Student: How can a nanobody grip a largely helical surface where acidic and basic side chains surround small nonpolar patches? That is the problem at this site on the ribonuclease P protein component from Bacillota.

The target is: MLAKRYRLTKRGSFAYVYKKGETARGKHFTLVFVRGKDAPRIGVSVGNKVGHAVVRNKLKRRIRAVIGSKIRAIKPCQAIVAAKKDAAGLTFAEVESEICSLIAKSNLAIDEKKD

The starting nanobody, numbered sequentially rather than by an antibody scheme, is: QVQLQESGGGLVQPGGSLRLSCIASGRISSNYNMGWFRQVPGKERTFVSGITLILGSTYYVNSVKGRFTISRDRAKNTVYLQMNSLKPEDTAVYYCAAIDISYSLVYWGQGTQVTVSS

This is the structural model for those sequences.
Amino acid sequence: MLAKRYRLTKRGSFAYVYKKGETARGKHFTLVFVRGKDAPRIGVSVGNKVGHAVVRNKLKRRIRAVIGSKIRAIKPCQAIVAAKKDAAGLTFAEVESEICSLIAKSNLAIDEKKD
Amino acid sequence: QVQLQESGGGLVQPGGSLRLSCIASGRISSNYNMGWFRQVPGKERTFVSGITLILGSTYYVNSVKGRFTISRDRAKNTVYLQMNSLKPEDTAVYYCAAIDISYSLVYWGQGTQVTVSS
């Protein structure tokens, strides 16, 4: 579950991110993001071409659950996770793995330095 | 704990090739994606290439697409970066990264220097 304070919900925020954001493209998702100074705010976009409403809502819940589990390790930003047509066929673990890679590709993952 | 050891760096002329290797040891699980980042002095580490564990999806920063190829040998717990058509702007310390899928934690190797100079 993605807590409300981490959701991208401000009026015009989706349009702003799409207009000004950097893009990291993957096989099943696209991450569009603007680097910021505030806590991360993440929106989810699943278009009609992904499938029927039940399928889209299930995928949205999975994406939000993945983001919620990782929110403390995401650098300040405003971002949108946009699903591609064939993303509904992925398992939860596949969604998690692909989104994790996009966060890393975007340099939005908080560094972990270990001995 | 995850331990990563890079090798394969060195000095090469423009247009040359290098193959980086990263051997993972310790508690490596199927929950890690693997990748390469690079760092130029005075700047933060930036993404170069990654490979997902489950689907084997490959990712590249635009500046290396078509020149670099990432691959993984699961039996040897090794990830490779084949770097062709090297340019002076590829000069950096290259770090292997293990990206914990469950926790979004990035574990780093010690780095290997790649220098492209005539």

Tutor: It has to cover those patches while satisfying the polar groups it buries. All structures and binding changes here are computed, with no experimental confirmation.

Student: The first candidate is G56R, in the binder's CDR2. The glycine has no steady target contact. What happens?

Tutor: It is predicted to bind much more weakly, and no reliable pose emerges. The loop may need glycine's backbone freedom.

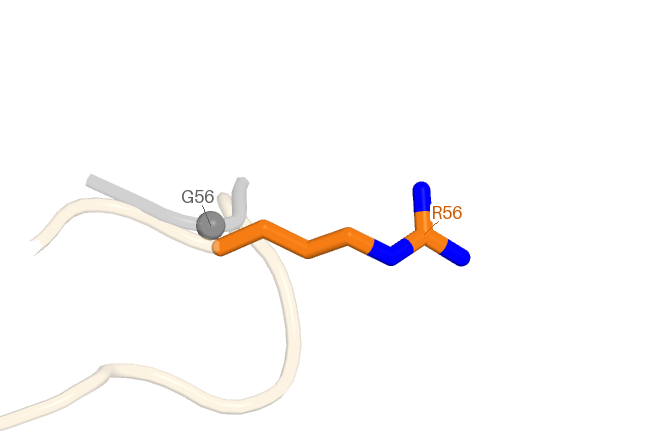
G56R has no target residue near enough to draw; close-ups show old side chains gray, new ones orange and target residues blue. Only one of the repeated predictions is pictured each time, with dashes for its possible hydrogen bonds; a bond that most other predictions lack is treated as absent in the text.

Student: And S57T? That CDR2 serine rests against target K27 and hydrogen-bonds to target E98.

Tutor: The predicted effect is strongly negative. The binder's placement becomes uncertain, perhaps because threonine's branch crowds the loop.

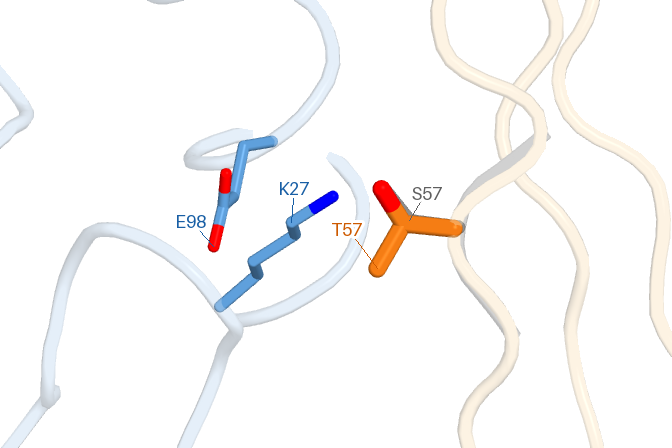
S57T with target K27 and E98.

Student: Binder Y59, also in CDR2, contacts target G26, S101, L102 and K105 and hydrogen-bonds to E98. What about Y59R?

Tutor: It is a far poorer predicted binder, without a convincing pose. Arginine plausibly sacrifices ring packing while bringing positive charge near target K105.

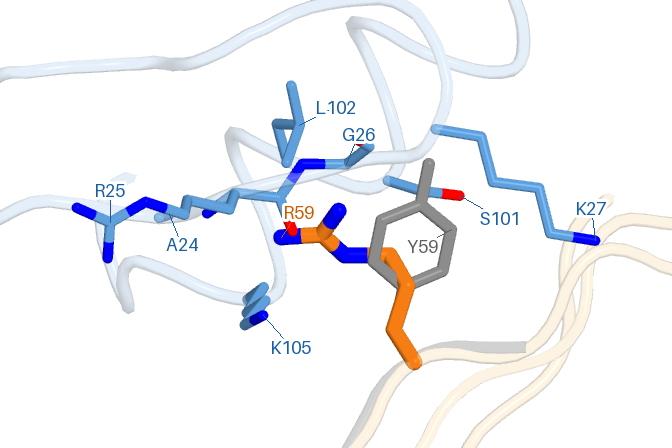
Y59R laid onto the earlier pose, with target G26, S101, L102 and K105.

Student: L55Y changes a CDR2 leucine lying against target E94 and E98. How does it fare?

Tutor: It is expected to be a much weaker binder. No dependable pose shows why, though the ring may be too bulky. The starting design remains the baseline.

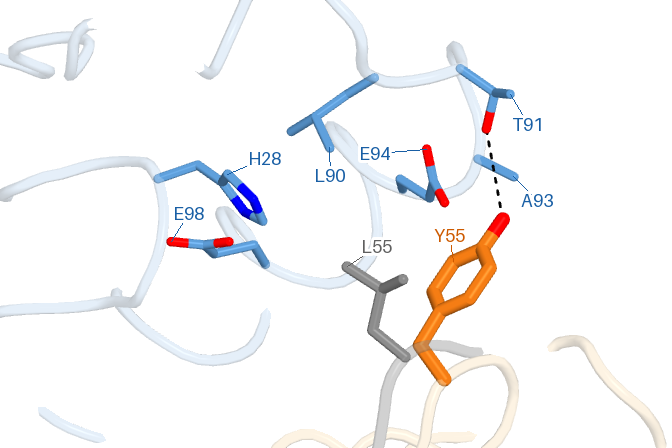
L55Y with target A93, E94 and E98.

Student: In CDR3, V106 only grazes target A109 and E112. What does V106R do?

Tutor: The predicted effect is strongly positive, making this the baseline. Arginine merely brushes target A104 and A109, so contacts don't explain the gain. Attraction to nearby acidic residues is one possibility.

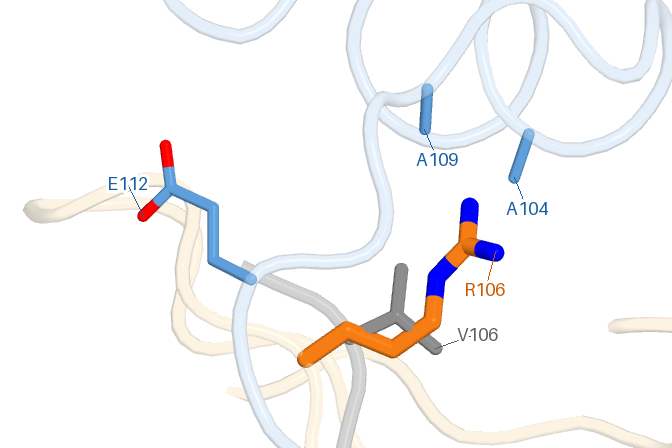
V106R with target A104, A109 and E112.

Student: In CDR2, T52 hydrogen-bonds to target E98. What about T52S?

Tutor: It is predicted to bind more tightly and is carried forward. Serine bonds to target S97 instead. Binder L55 and S57 lose their contacts with target E98, and binder Y59 leaves target G26. Dropping a methyl group may let the loop settle more comfortably.

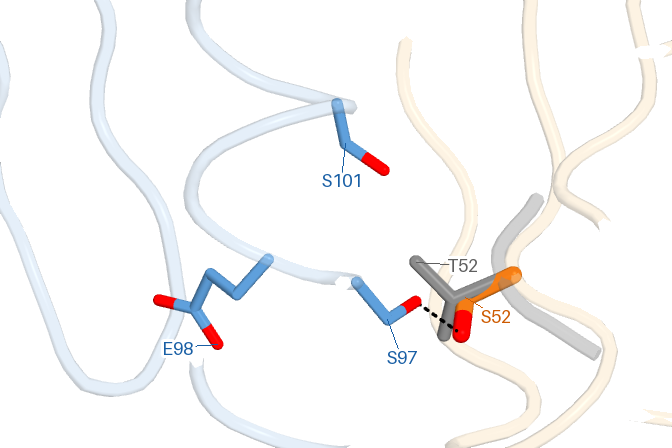
T52S with target S97, E98 and S101.

Student: And L105S, where the CDR3 leucine currently touches target K114?

Tutor: Predicted binding is essentially unchanged, so the baseline stays. Serine has no steady contact. Binder R45 gains a salt bridge to target D111, which also comes near the like-charged binder E44, while binder I101 trades target C100 for A93. These changes may offset each other.

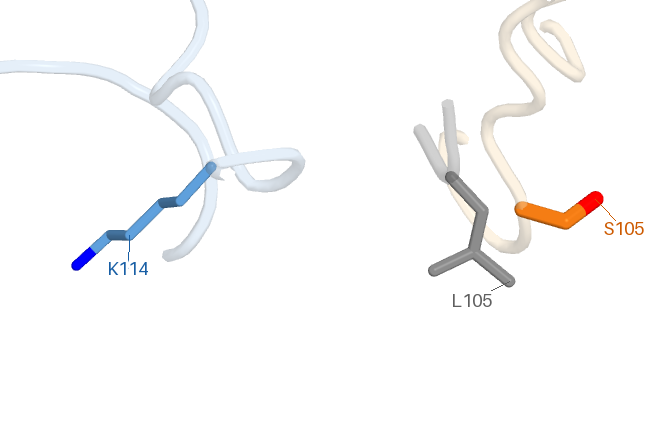
L105S with target K114.

Student: What does Y59R do on this baseline, where the tyrosine lies against target S101, L102 and K105?

Tutor: Again it is predicted to bind far more weakly, with no reliable pose. That supports a need for the ring's broad surface.

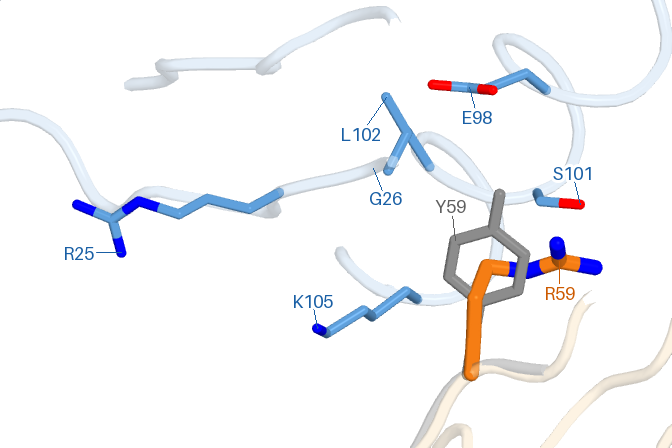
Y59R laid onto the earlier pose, with target E98, S101, L102 and K105.

Student: And S52Y, replacing the serine bonded to target S97?

Tutor: This candidate is a much poorer predicted binder and cannot be placed confidently. With serine ahead of threonine and tyrosine far behind, space here seems limited.

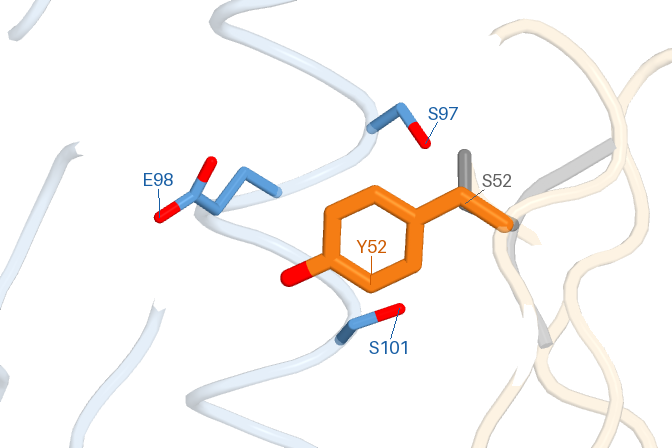
S52Y with target S97, E98 and S101.

Student: CDR3's S104 makes only glancing contact with target K70 and A73. What about S104L?

Tutor: It is expected to be a stronger binder and becomes the baseline. Leucine nestles against target K70, A73, C100 and I103, probably burying a nonpolar patch. The backbone of binder S102 gains hydrogen bonds to target S69 and K70, and binder R106 bonds to the backbone of target A109.

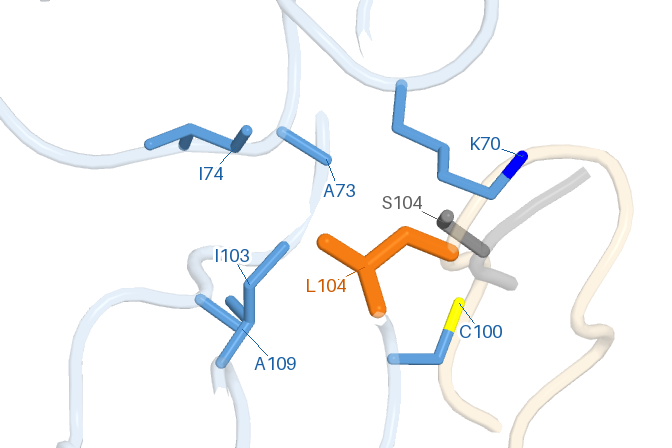
S104L with target K70, A73, C100 and I103.

Student: What if that CDR3 serine, bonded to target S69 and K70, takes the mutation S102T?

Tutor: The predicted effect is neutral, and the baseline stands. Both bonds persist, presumably because they use the binder's backbone.

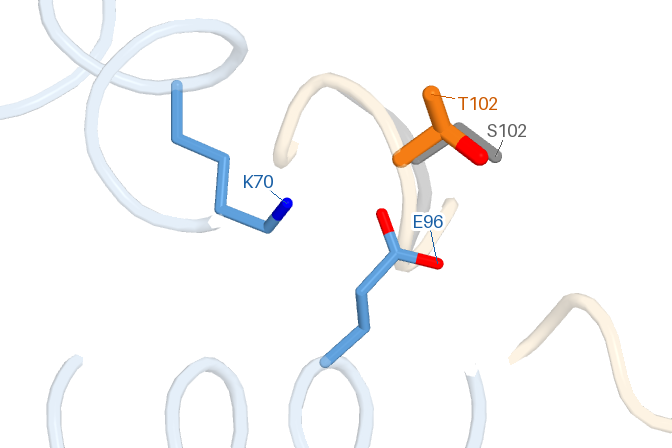
S102T with target K70 and E96.

Student: In CDR1, N33 hydrogen-bonds to target S101 and to both the side chain and backbone of target S97. How does N33D fare?

Tutor: The predicted effect is strongly negative. Only the bond to target S101 survives, and the pose shifts. In the framework, E44 switches its salt bridge from target K75 to R35, and F47 loses target A104 and N107, while binder F37 and R45 pick up target K105 and N107, respectively. Aspartate lacks asparagine's hydrogen-bond donor, which likely undoes the anchoring.

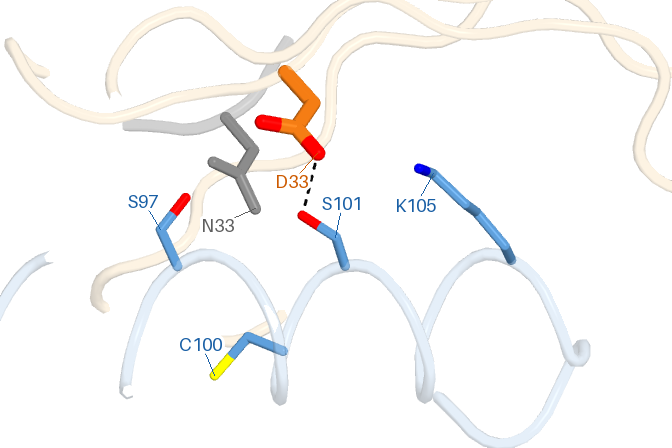
N33D with target S97, C100, S101 and K105.

Student: CDR3's I101 touches target E96, S97 and C100, and its backbone bonds to target K70. And I101T?

Tutor: It is predicted to bind about equally well and isn't kept. Only the contact with target S97 goes, suggesting that contact matters little.

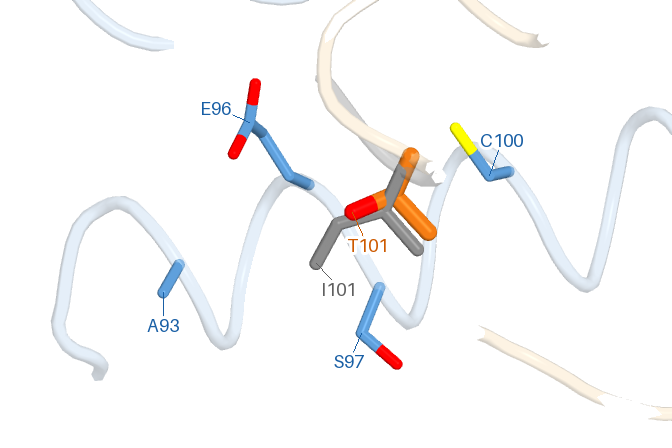
I101T with target A93, E96, S97 and C100.

Student: What about I54F, at a CDR2 isoleucine resting on target A93 and E94?

Tutor: It is expected to be a far weaker binder. Phenylalanine touches the same residues, while binder L55 gains target S97 and binder Y59 loses target L102. The larger ring may disturb how the loop sits.

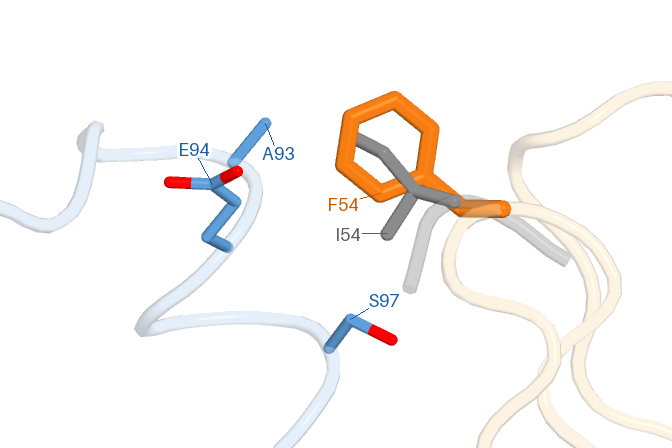
I54F with target A93, E94 and S97.

Student: And S102A, at the serine whose backbone bonds to target S69 and K70?

Tutor: Predicted binding hardly moves, so serine stays. Alanine keeps both bonds, as threonine does, again pointing to the backbone.

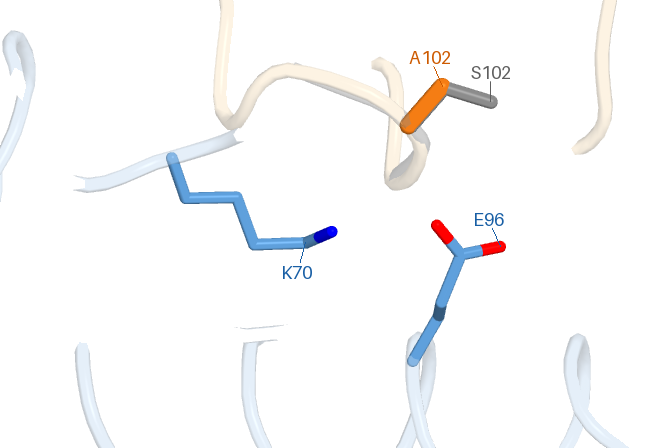
S102A with target K70 and E96.

Student: Binder L55 now touches only target E94. What does L55Y do here?

Tutor: It remains a much poorer predicted binder. Tyrosine contacts target A93, E94 and S97 and bonds to E94's backbone, but binder I54 loses target A93 and E94. The ring apparently gains its contacts by displacing a neighbor.

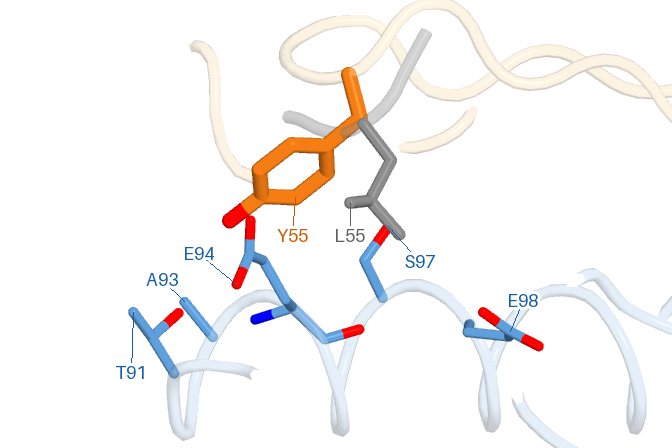
L55Y with target A93, E94, S97 and E98.

Student: And L55G, at the same leucine beside target E94?

Tutor: It is predicted to bind more weakly, though the drop is smaller. Glycine makes no lasting contact, and binder E44 approaches the like-charged target D111. Leucine seems to supply packing without crowding, and it stays.

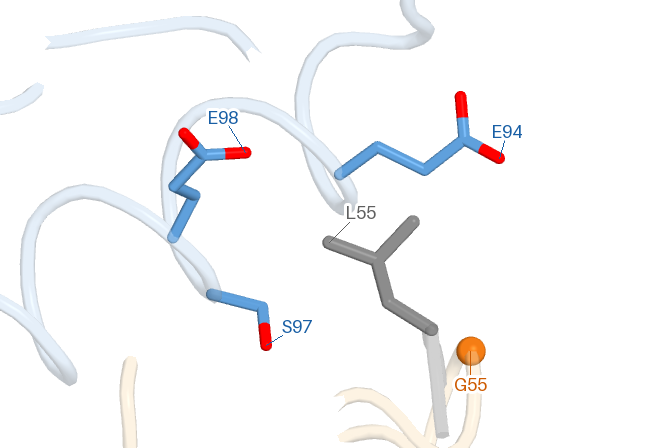
L55G with target E94, S97 and E98.

Student: What about I101N, given isoleucine's contacts with target E96, S97 and C100 and its backbone bond to K70?

Tutor: The predicted effect is negligible, leaving the baseline in place. Like threonine, asparagine retains everything except the contact with target S97, so a nonpolar side chain seems unnecessary.

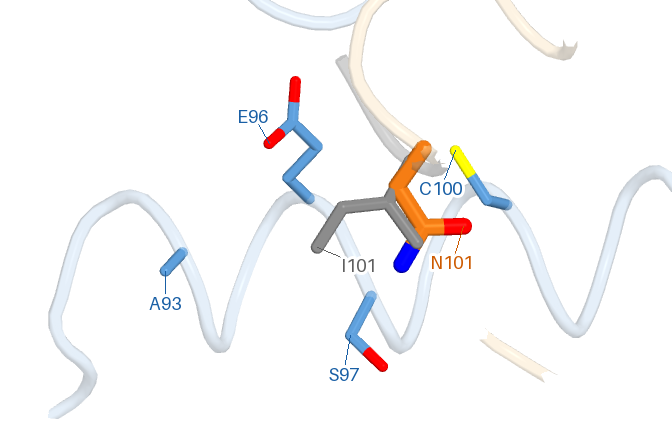
I101N with target A93, E96, S97 and C100.

Student: Which design comes out best overall?

Tutor: T52S+S104L+V106R, which is predicted to bind much more tightly than the start, with a confidently modelled interface.

Its sequence is: QVQLQESGGGLVQPGGSLRLSCIASGRISSNYNMGWFRQVPGKERTFVSGISLILGSTYYVNSVKGRFTISRDRAKNTVYLQMNSLKPEDTAVYYCAAIDISYLLRYWGQGTQVTVSS

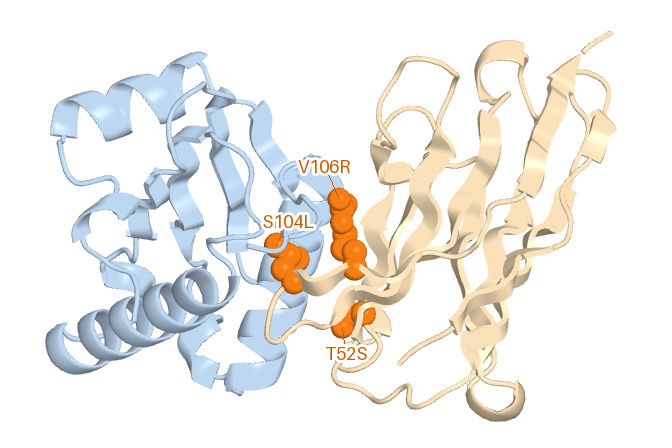
The final complex, with the target pale blue, the binder pale orange and the side chains of T52S+S104L+V106R as orange spheres.

Student: So what does this target want from a binder?

Tutor: Along the target helix from A93 to K105, the predictions favor a neutral amide at binder position 33, a small hydroxyl side chain at 52, aliphatic ones at 54 and 55, and tyrosine at 59. Framework F47 and E44 add packing and a salt bridge, though no mutation tests them.

In CDR3, they favor leucine at 104 for the nonpolar patch and arginine at 106, which in the final model forms a salt bridge with target D111. Binder positions 101 and 102 hydrogen-bond through their backbones and tolerate the substitutions tried, and 105 tolerates serine.

The predictions argue against a negative charge at binder position 33, arginine at 59, glycine at 55, and extra bulk at 52 or 54 through 57, even when a larger side chain makes more contacts of its own.